# Comparing nanobody mutants against 5-hydroxyisourate hydrolase

The target is 5-hydroxyisourate hydrolase from Actinomycetes.

Target sequence: MTPDQNASHSADQNAGRSTPATISTHVLDAALGRPAADLPLTLTDPDGTAHPLSTDADGRARLPDGAAPGIWTLTFETGPWFAAQDRATFYPSIEVCFEVVAGEHHHVALLLSPFAYTTYRGS

Starting nanobody, numbered sequentially rather than by an antibody scheme: QLQLVESGGGLVQAGGSMRLSCAASGTILGILMGWHRQAPGKQRELVAKILTGLTKYDDSVKGRFTISRDNTKNTVYLQMNSLKVEDTAVYYCAALTWRYGYKTYWGQGTQVTVSS

Backbone model:
Amino acid sequence: MTPDQNASHSADQNAGRSTPATISTHVLDAALGRPAADLPLTLTDPDGTAHPLSTDADGRARLPDGAAPGIWTLTFETGPWFAAQDRATFYPSIEVCFEVVAGEHHHVALLLSPFAYTTYRGS
Amino acid sequence: QLQLVESGGGLVQAGGSMRLSCAASGTILGILMGWHRQAPGKQRELVAKILTGLTKYDDSVKGRFTISRDNTKNTVYLQMNSLKVEDTAVYYCAALTWRYGYKTYWGQGTQVTVSS
Repeated sequence: MTPDQNASHSADQNAGRSTPATISTHVLDAALGRPAADLPLTLTDPDGTAHPLSTDADGRARLPDGAAPGIWTLTFETGPWFAAQDRATFYPSIEVCFEVVAGEHHHVALLLSPFAYTTYRGS
Repeated sequence: QLQLVESGGGLVQAGGSMRLSCAASGTILGILMGWHRQAPGKQRELVAKILTGLTKYDDSVKGRFTISRDNTKNTVYLQMNSLKVEDTAVYYCAALTWRYGYKTYWGQGTQVTVSS
């Protein structure tokens, strides 16, 4: 009768603490065949806290610190981004919901065109 | 409702400099901000726009005007150097947002007069 002293529960709780999870993205402008630079985005963590970022010259962004496990949402501000270039789009924004698992890297890739997109988990 | 308030206009001699400011009532993060101008008898036209590090300028102002932003003050600036008489206009701050029905918000305008 000592539920808190169960060794199996302690081992499960320690599995993810020593290796923080990580999150990154890469966005390609698939219509022009080049990186989507300067694209505003927001990572929303499991507590609902927003982490604003933007893509660099290579179309890449990463969360600078480790990520808490749980459900995250990546929101790409595609409407303003295309409008800044005088390009029409169907997508005022794109939201990708995904699960972060302790100790893993989570790369959310986006192939972006004005009227279509593809997202997938990369490496 | 996003409100935009311009300031910094006035009278300046040709060749001079002036800085316009546009204070927004809310965050400008992820919002396309811009400056337009309307000279007497002409249509309103884009001068410059900015999103993050993406900037675009009308050809007539390239190299003389610089658009910039301060996200902590929710403020956008237009630094105008080497001013010419043809830069005389009412300058309007604009914000394009999709979050409130894909709408452009305009400020009241500020007069810039360049004298020879």

All structures and binding outcomes here are computed predictions, not laboratory measurements.

## Glycine in place of Lys56

The binder's Lys56, in the CDR2 loop, forms a salt bridge with target Asp86. Would glycine strengthen the predicted grip?

Result: No, predicted binding stays roughly where it was, and the starting design remains the baseline. Gly56 makes no stable contact, so the bridge seems dispensable.

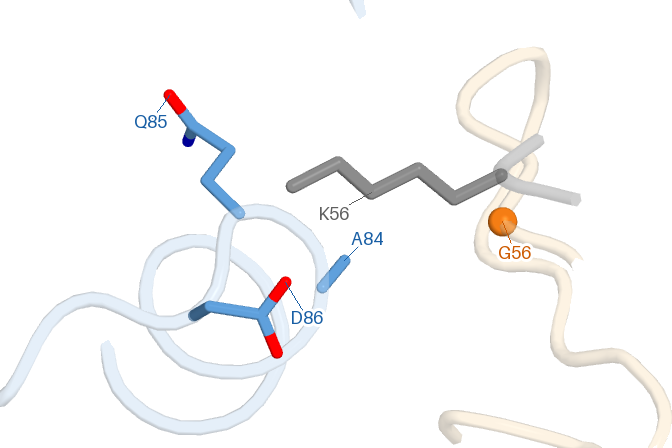
Glycine (orange) in place of Lys56 (gray), with target Ala84, Gln85 and Asp86 (blue). Throughout, dashed lines are the polar contacts of just the one model drawn; the discussion ignores those that don't recur across predictions.

## Aspartate in place of Leu51

Leu51 in CDR2 nestles against target Pro40 and the helix residues Pro80, Trp81 and Ala84. Would one expect an aspartate mutant to bind less well?

Result: Yes, far weaker binding is expected. No reliable pose emerges, plausibly because burying a charge in this nonpolar patch is costly.

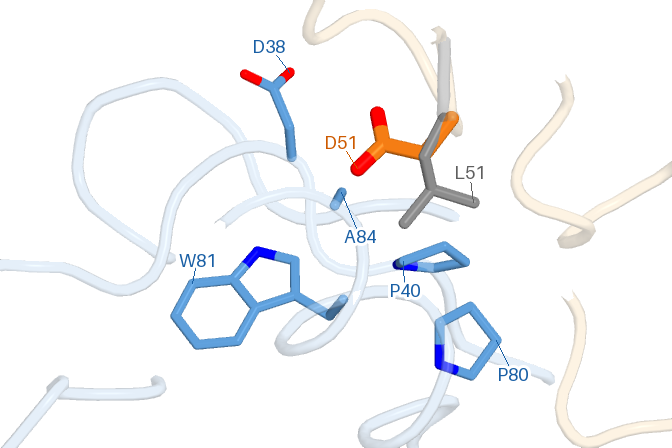
Aspartate in place of Leu51, overlaid on the baseline pose near target Pro40 and Trp81.

## Phenylalanine in place of Leu32

Leu32 in CDR1 rests on Ala83 and Ala84 of the target helix. Is a phenylalanine mutant predicted to bind less or more avidly?

Result: Far less avidly, the prediction says, with no dependable pose. The ring may be too bulky to sit against the helix.

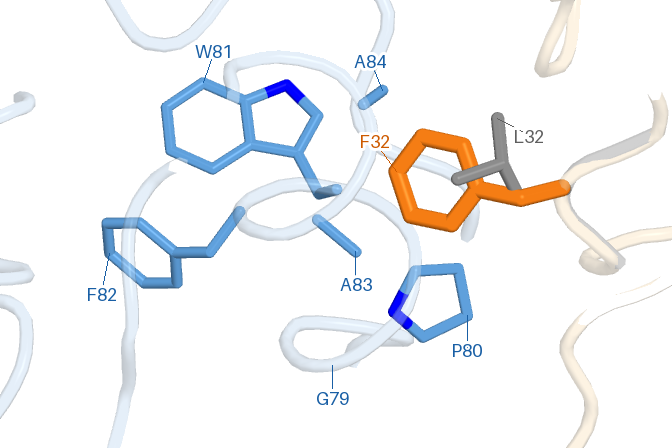
Phenylalanine in place of Leu32, overlaid on the baseline pose near target Ala83 and Ala84.

## Serine in place of Leu51

Does small, uncharged serine strengthen predicted binding where the binder's Leu51 meets target Pro40 and the helix?

Result: No, predicted binding gets much weaker, and the pose is uncertain. Serine probably supplies too little nonpolar surface to cover the patch.

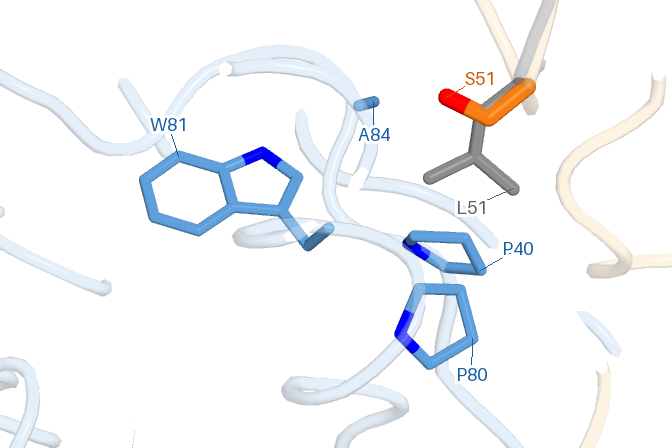
Serine in place of Leu51, overlaid on the baseline pose near target Pro40 and Trp81.

## Tryptophan in place of Leu51

Tryptophan offers that same patch more surface than the binder's Leu51 does. Is this mutant a stronger binder in the model?

Result: No, it is modelled as far weaker and finds no convincing pose. Size and shape seem to matter alongside hydrophobicity.

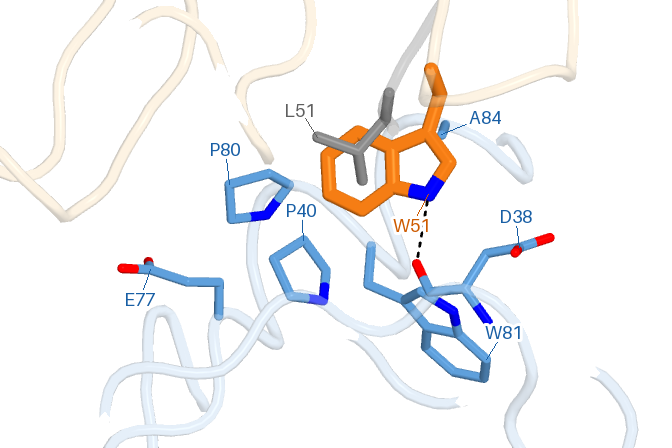
Tryptophan in place of Leu51, with target Pro40, Pro80, Trp81 and Ala84.

## Tyrosine in place of Lys49

Lys49 in CDR2 hydrogen-bonds to the target's Ala83 backbone, touches Ala84 and forms a salt bridge with Asp86. Does tyrosine favor or disfavor predicted binding?

Result: It strongly disfavors predicted binding, leaving the pose unresolved. Tyrosine lacks the charge and probably cannot reproduce the flexible lysine's hydrogen bond.

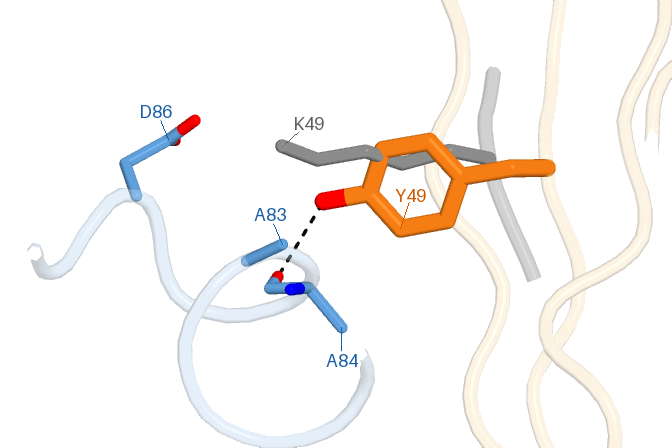
Tyrosine in place of Lys49, with target Ala83, Ala84 and Asp86.

## Phenylalanine in place of Trp98

Trp98 in CDR3 lies against target Glu77, Pro92 and Ser93. Would phenylalanine strengthen the modelled grip?

Result: Yes, it greatly strengthens predicted binding and joins the baseline. Phe98 sits on target Gly79, Pro80 and Ala83, a nonpolar stretch of helix that likely suits the smaller ring.

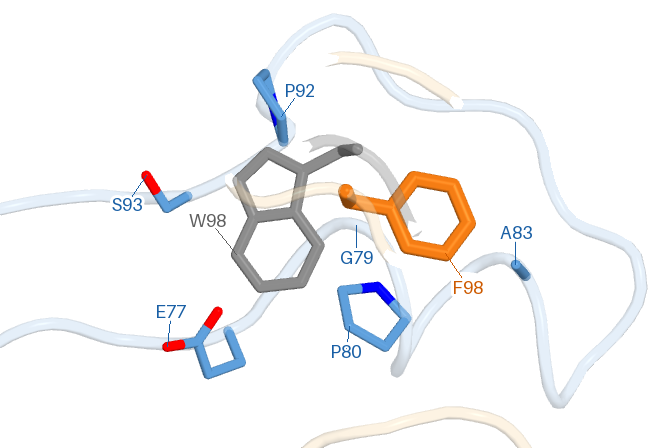
Phenylalanine in place of Trp98, with target Glu77, Gly79, Pro80 and Ala83.

## Isoleucine in place of Leu54

Leu54 in CDR2 leans on target Asp38. Is an isoleucine mutant expected to bind less well than the baseline?

Result: No, better binding is predicted, and the mutation is kept. Ile54 retains Asp38 and adds target Ala84, while binder Lys56 loses its salt bridge. Branching nearer the backbone may fit this surface better.

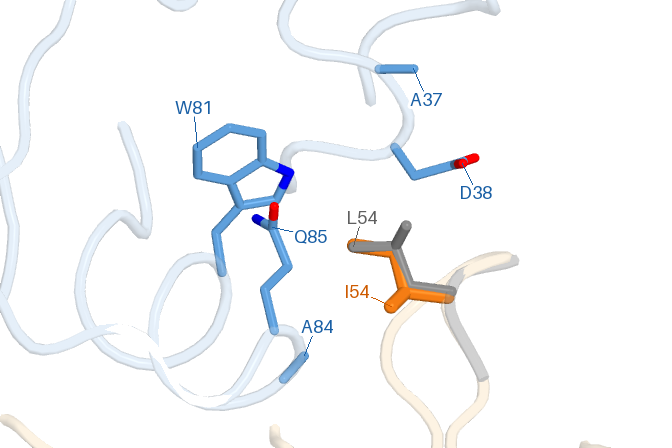
Isoleucine in place of Leu54, with target Asp38 and Ala84.

## Serine in place of Gly53

Gly53 in CDR2 only grazes target Asp38. Is a serine mutant computed to bind less or more avidly than the baseline?

Result: Less avidly, as computed, despite a new hydrogen bond to Asp38. The contacts do not explain this; the loop may need glycine's backbone freedom.

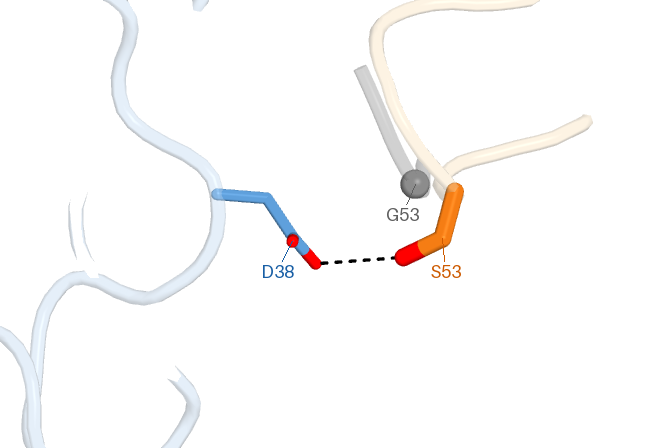
Serine in place of Gly53, with target Asp38.

## Glutamine in place of Phe98

The baseline's Phe98 now touches target Gly79, Pro80, Ala83 and Pro92. Does glutamine strengthen predicted binding?

Result: No, predicted binding gets much weaker. Gln98 shifts to target Glu77 and Ser93, and binder Leu29, Leu51 and Thr52 lose contacts. Binder Tyr102 reaches the helix and Lys56 regains its bridge, but these apparently cannot replace the ring's packing.

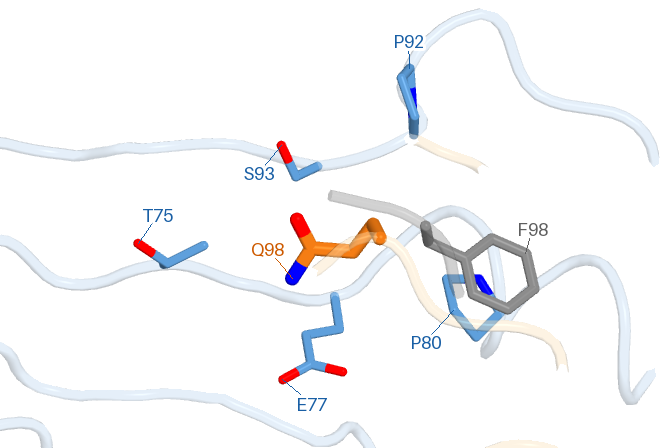
Glutamine in place of Phe98 near target Glu77 and Ser93, with the baseline overlaid on the mutant's pose.

## Isoleucine in place of Lys56

In this baseline, binder Lys56 merely brushes target Ala84, Gln85 and Asp86. Is the isoleucine mutant predicted to be a stronger binder?

Result: No, it is predicted to be far weaker. Ile56 skims Ala84, while binder Thr52 loses target Pro40 and binder Phe98 loses target Ala83. Since glycine is tolerated in the starting design, the branched side chain may be shifting the fit.

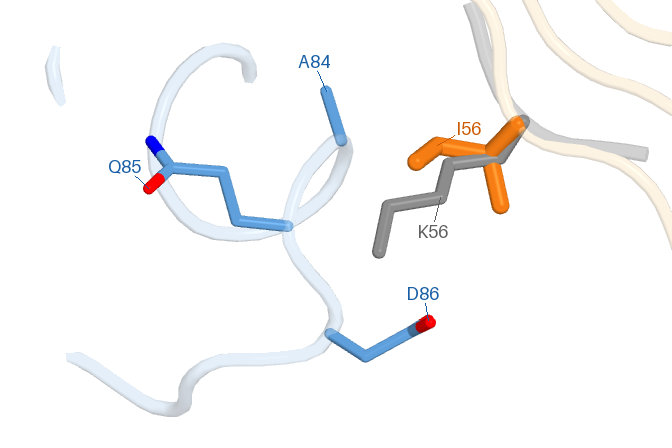
Isoleucine in place of Lys56, with target Ala84, Gln85 and Asp86.

## Isoleucine in place of Leu32

Binder Leu32 covers target Ala83 and Ala84. Does its isomer, isoleucine, favor or disfavor modelled binding?

Result: It sharply disfavors modelled binding. Ile32 keeps both alanines and adds target Pro80, so the contacts alone offer no explanation.

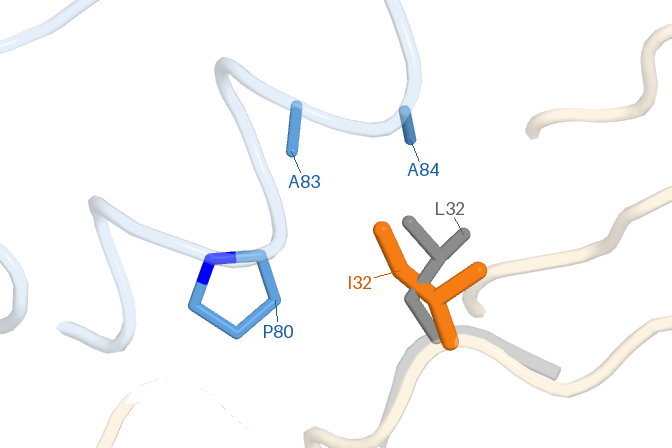
Isoleucine in place of Leu32, with target Pro80, Ala83 and Ala84.

## Tyrosine in place of Gly53

Binder Gly53 scarcely reaches target Asp38. Would tyrosine tighten the predicted grip?

Result: No, it greatly weakens the predicted grip. Tyr53 rests on Asp38 and hydrogen-bonds to it through its own backbone. Binder Leu51 and Thr52 rearrange around Asp38, while Leu29 loses target Pro52 and Leu51 loses target Pro80. Again, glycine may be important for the loop's shape.

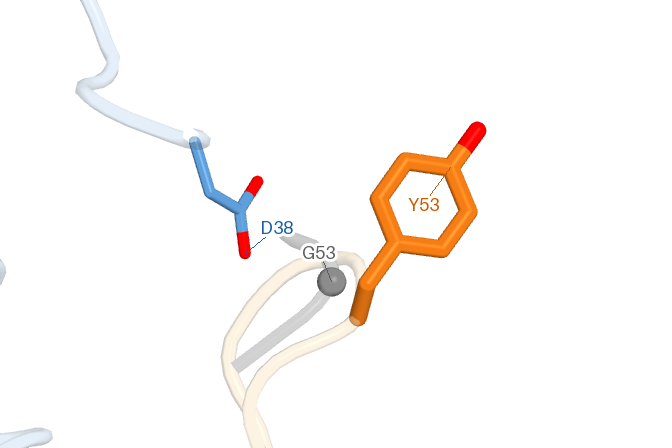
Tyrosine in place of Gly53, with target Asp38.

## Phenylalanine in place of Leu32, alongside Ile54 and Phe98

Binder Leu32 still sits on target Ala83 and Ala84. Would one expect phenylalanine to weaken binding in this newer baseline?

Result: Yes, much weaker binding is expected, again without a trustworthy pose. Crowding remains a plausible cause.

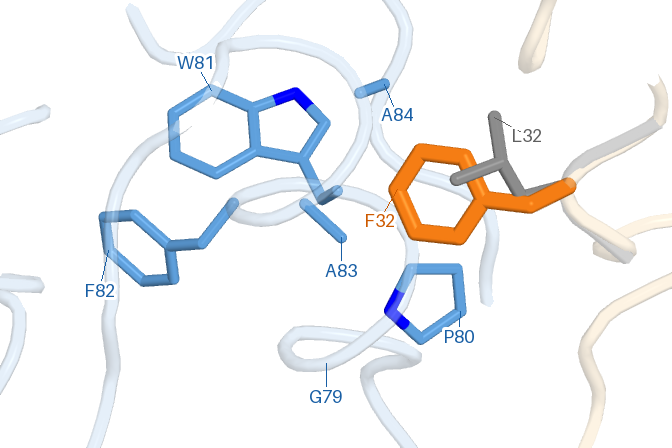
Phenylalanine in place of Leu32, overlaid on the baseline pose near target Ala83 and Ala84.

## Valine in place of Leu29

Leu29 in CDR1 contacts Pro52 on a target strand. Is a valine mutant predicted to bind less or more avidly?

Result: Less avidly, by prediction. Val29 hardly meets Pro52, and binder Phe98 loses target Ala83. Valine seems too short to span the gap.

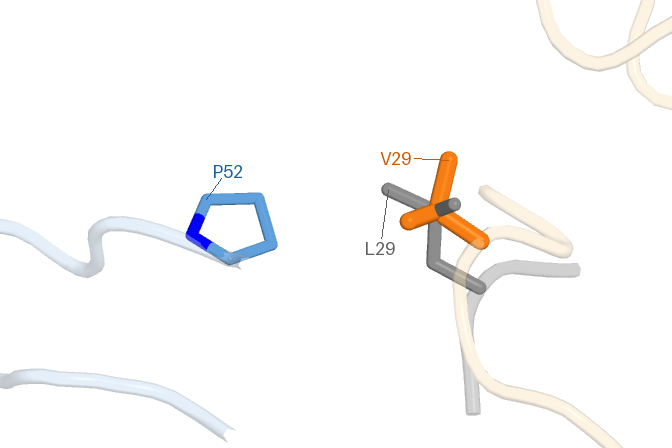
Valine in place of Leu29, with target Pro52.

## Phenylalanine in place of Leu51

Binder Leu51 fits among target Pro40, Pro80, Trp81 and Ala84. Does phenylalanine strengthen computed binding?

Result: No, computed binding gets far weaker, although Phe51 keeps those partners. Binder Ile54 trades target Asp38 for Gln85, and binder Leu29 leaves target Pro52. The larger ring probably nudges the rest of the interface out of position.

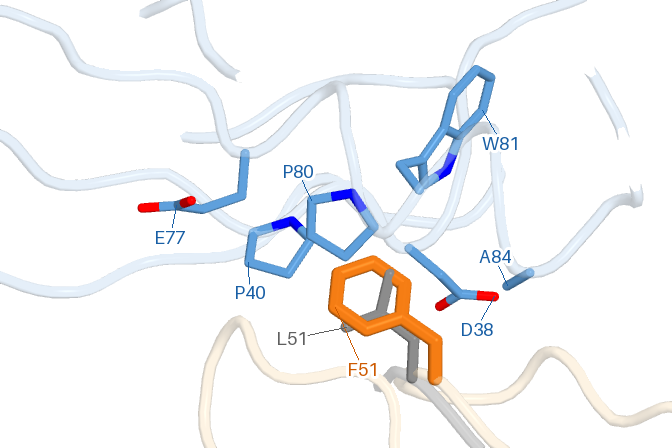
Phenylalanine in place of Leu51, with target Pro40, Pro80, Trp81 and Ala84.

## Phenylalanine in place of Leu29

Binder Leu29 rests against target Pro52. Is a phenylalanine mutant expected to be a stronger binder?

Result: Yes, stronger binding is predicted, and this becomes the baseline. Phe29 spreads over target Pro40, Leu41, Pro52 and Leu53, where the strands likely have room for a broad nonpolar ring.

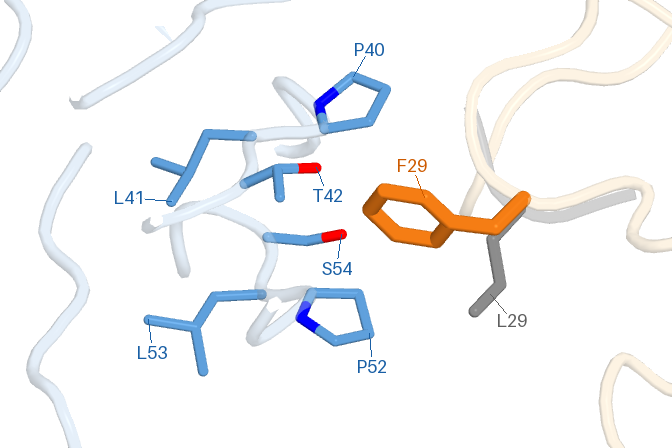
Phenylalanine in place of Leu29, with target Pro40, Leu41, Pro52 and Leu53.

## What this target wants from a binder

The best design combines Phe29, Ile54 and Phe98. It is predicted to bind far better than the start, and its interface is modelled with confidence.

Final sequence: QLQLVESGGGLVQAGGSMRLSCAASGTIFGILMGWHRQAPGKQRELVAKILTGITKYDDSVKGRFTISRDNTKNTVYLQMNSLKVEDTAVYYCAALTFRYGYKTYWGQGTQVTVSS

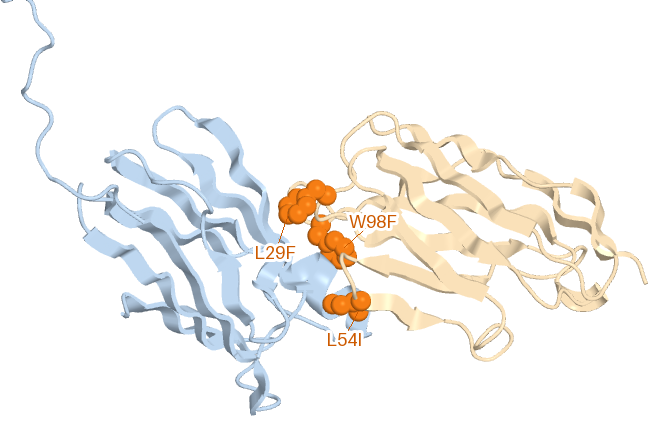
The final complex, with the target pale blue, the binder pale orange and the mutated side chains as orange spheres.

The predictions favor closely fitted nonpolar side chains around the target helix. The binder's Leu32 covers Ala83 and Ala84, its Leu51 sits between Pro40 and the helix, and its Ile54 spans Asp38 and Ala84. Phenylalanine is preferred at binder position 98, against the helix and Pro92, and at position 29, against the strands.

Polar contacts complete the modelled interface. Binder Lys49 engages target Asp86 and the Ala83 backbone, and looks worth keeping. Binder Lys56 also pairs with Asp86 in the final design, though that bridge seems optional. Binder Thr52 hydrogen-bonds to the target's Asp38 backbone, and binder Arg99 pairs with target Glu77 and Glu95, but no mutant tests either.

On the binder, the predictions argue against swapping Leu32 or Leu51, even for other hydrophobic residues, and against adding a side chain at Gly53. They also disfavor valine at 29, tyrosine at 49, isoleucine at 56 and glutamine at 98. An extra contact alone does not ensure better predicted binding, so judge each side chain by how the whole interface fits around it.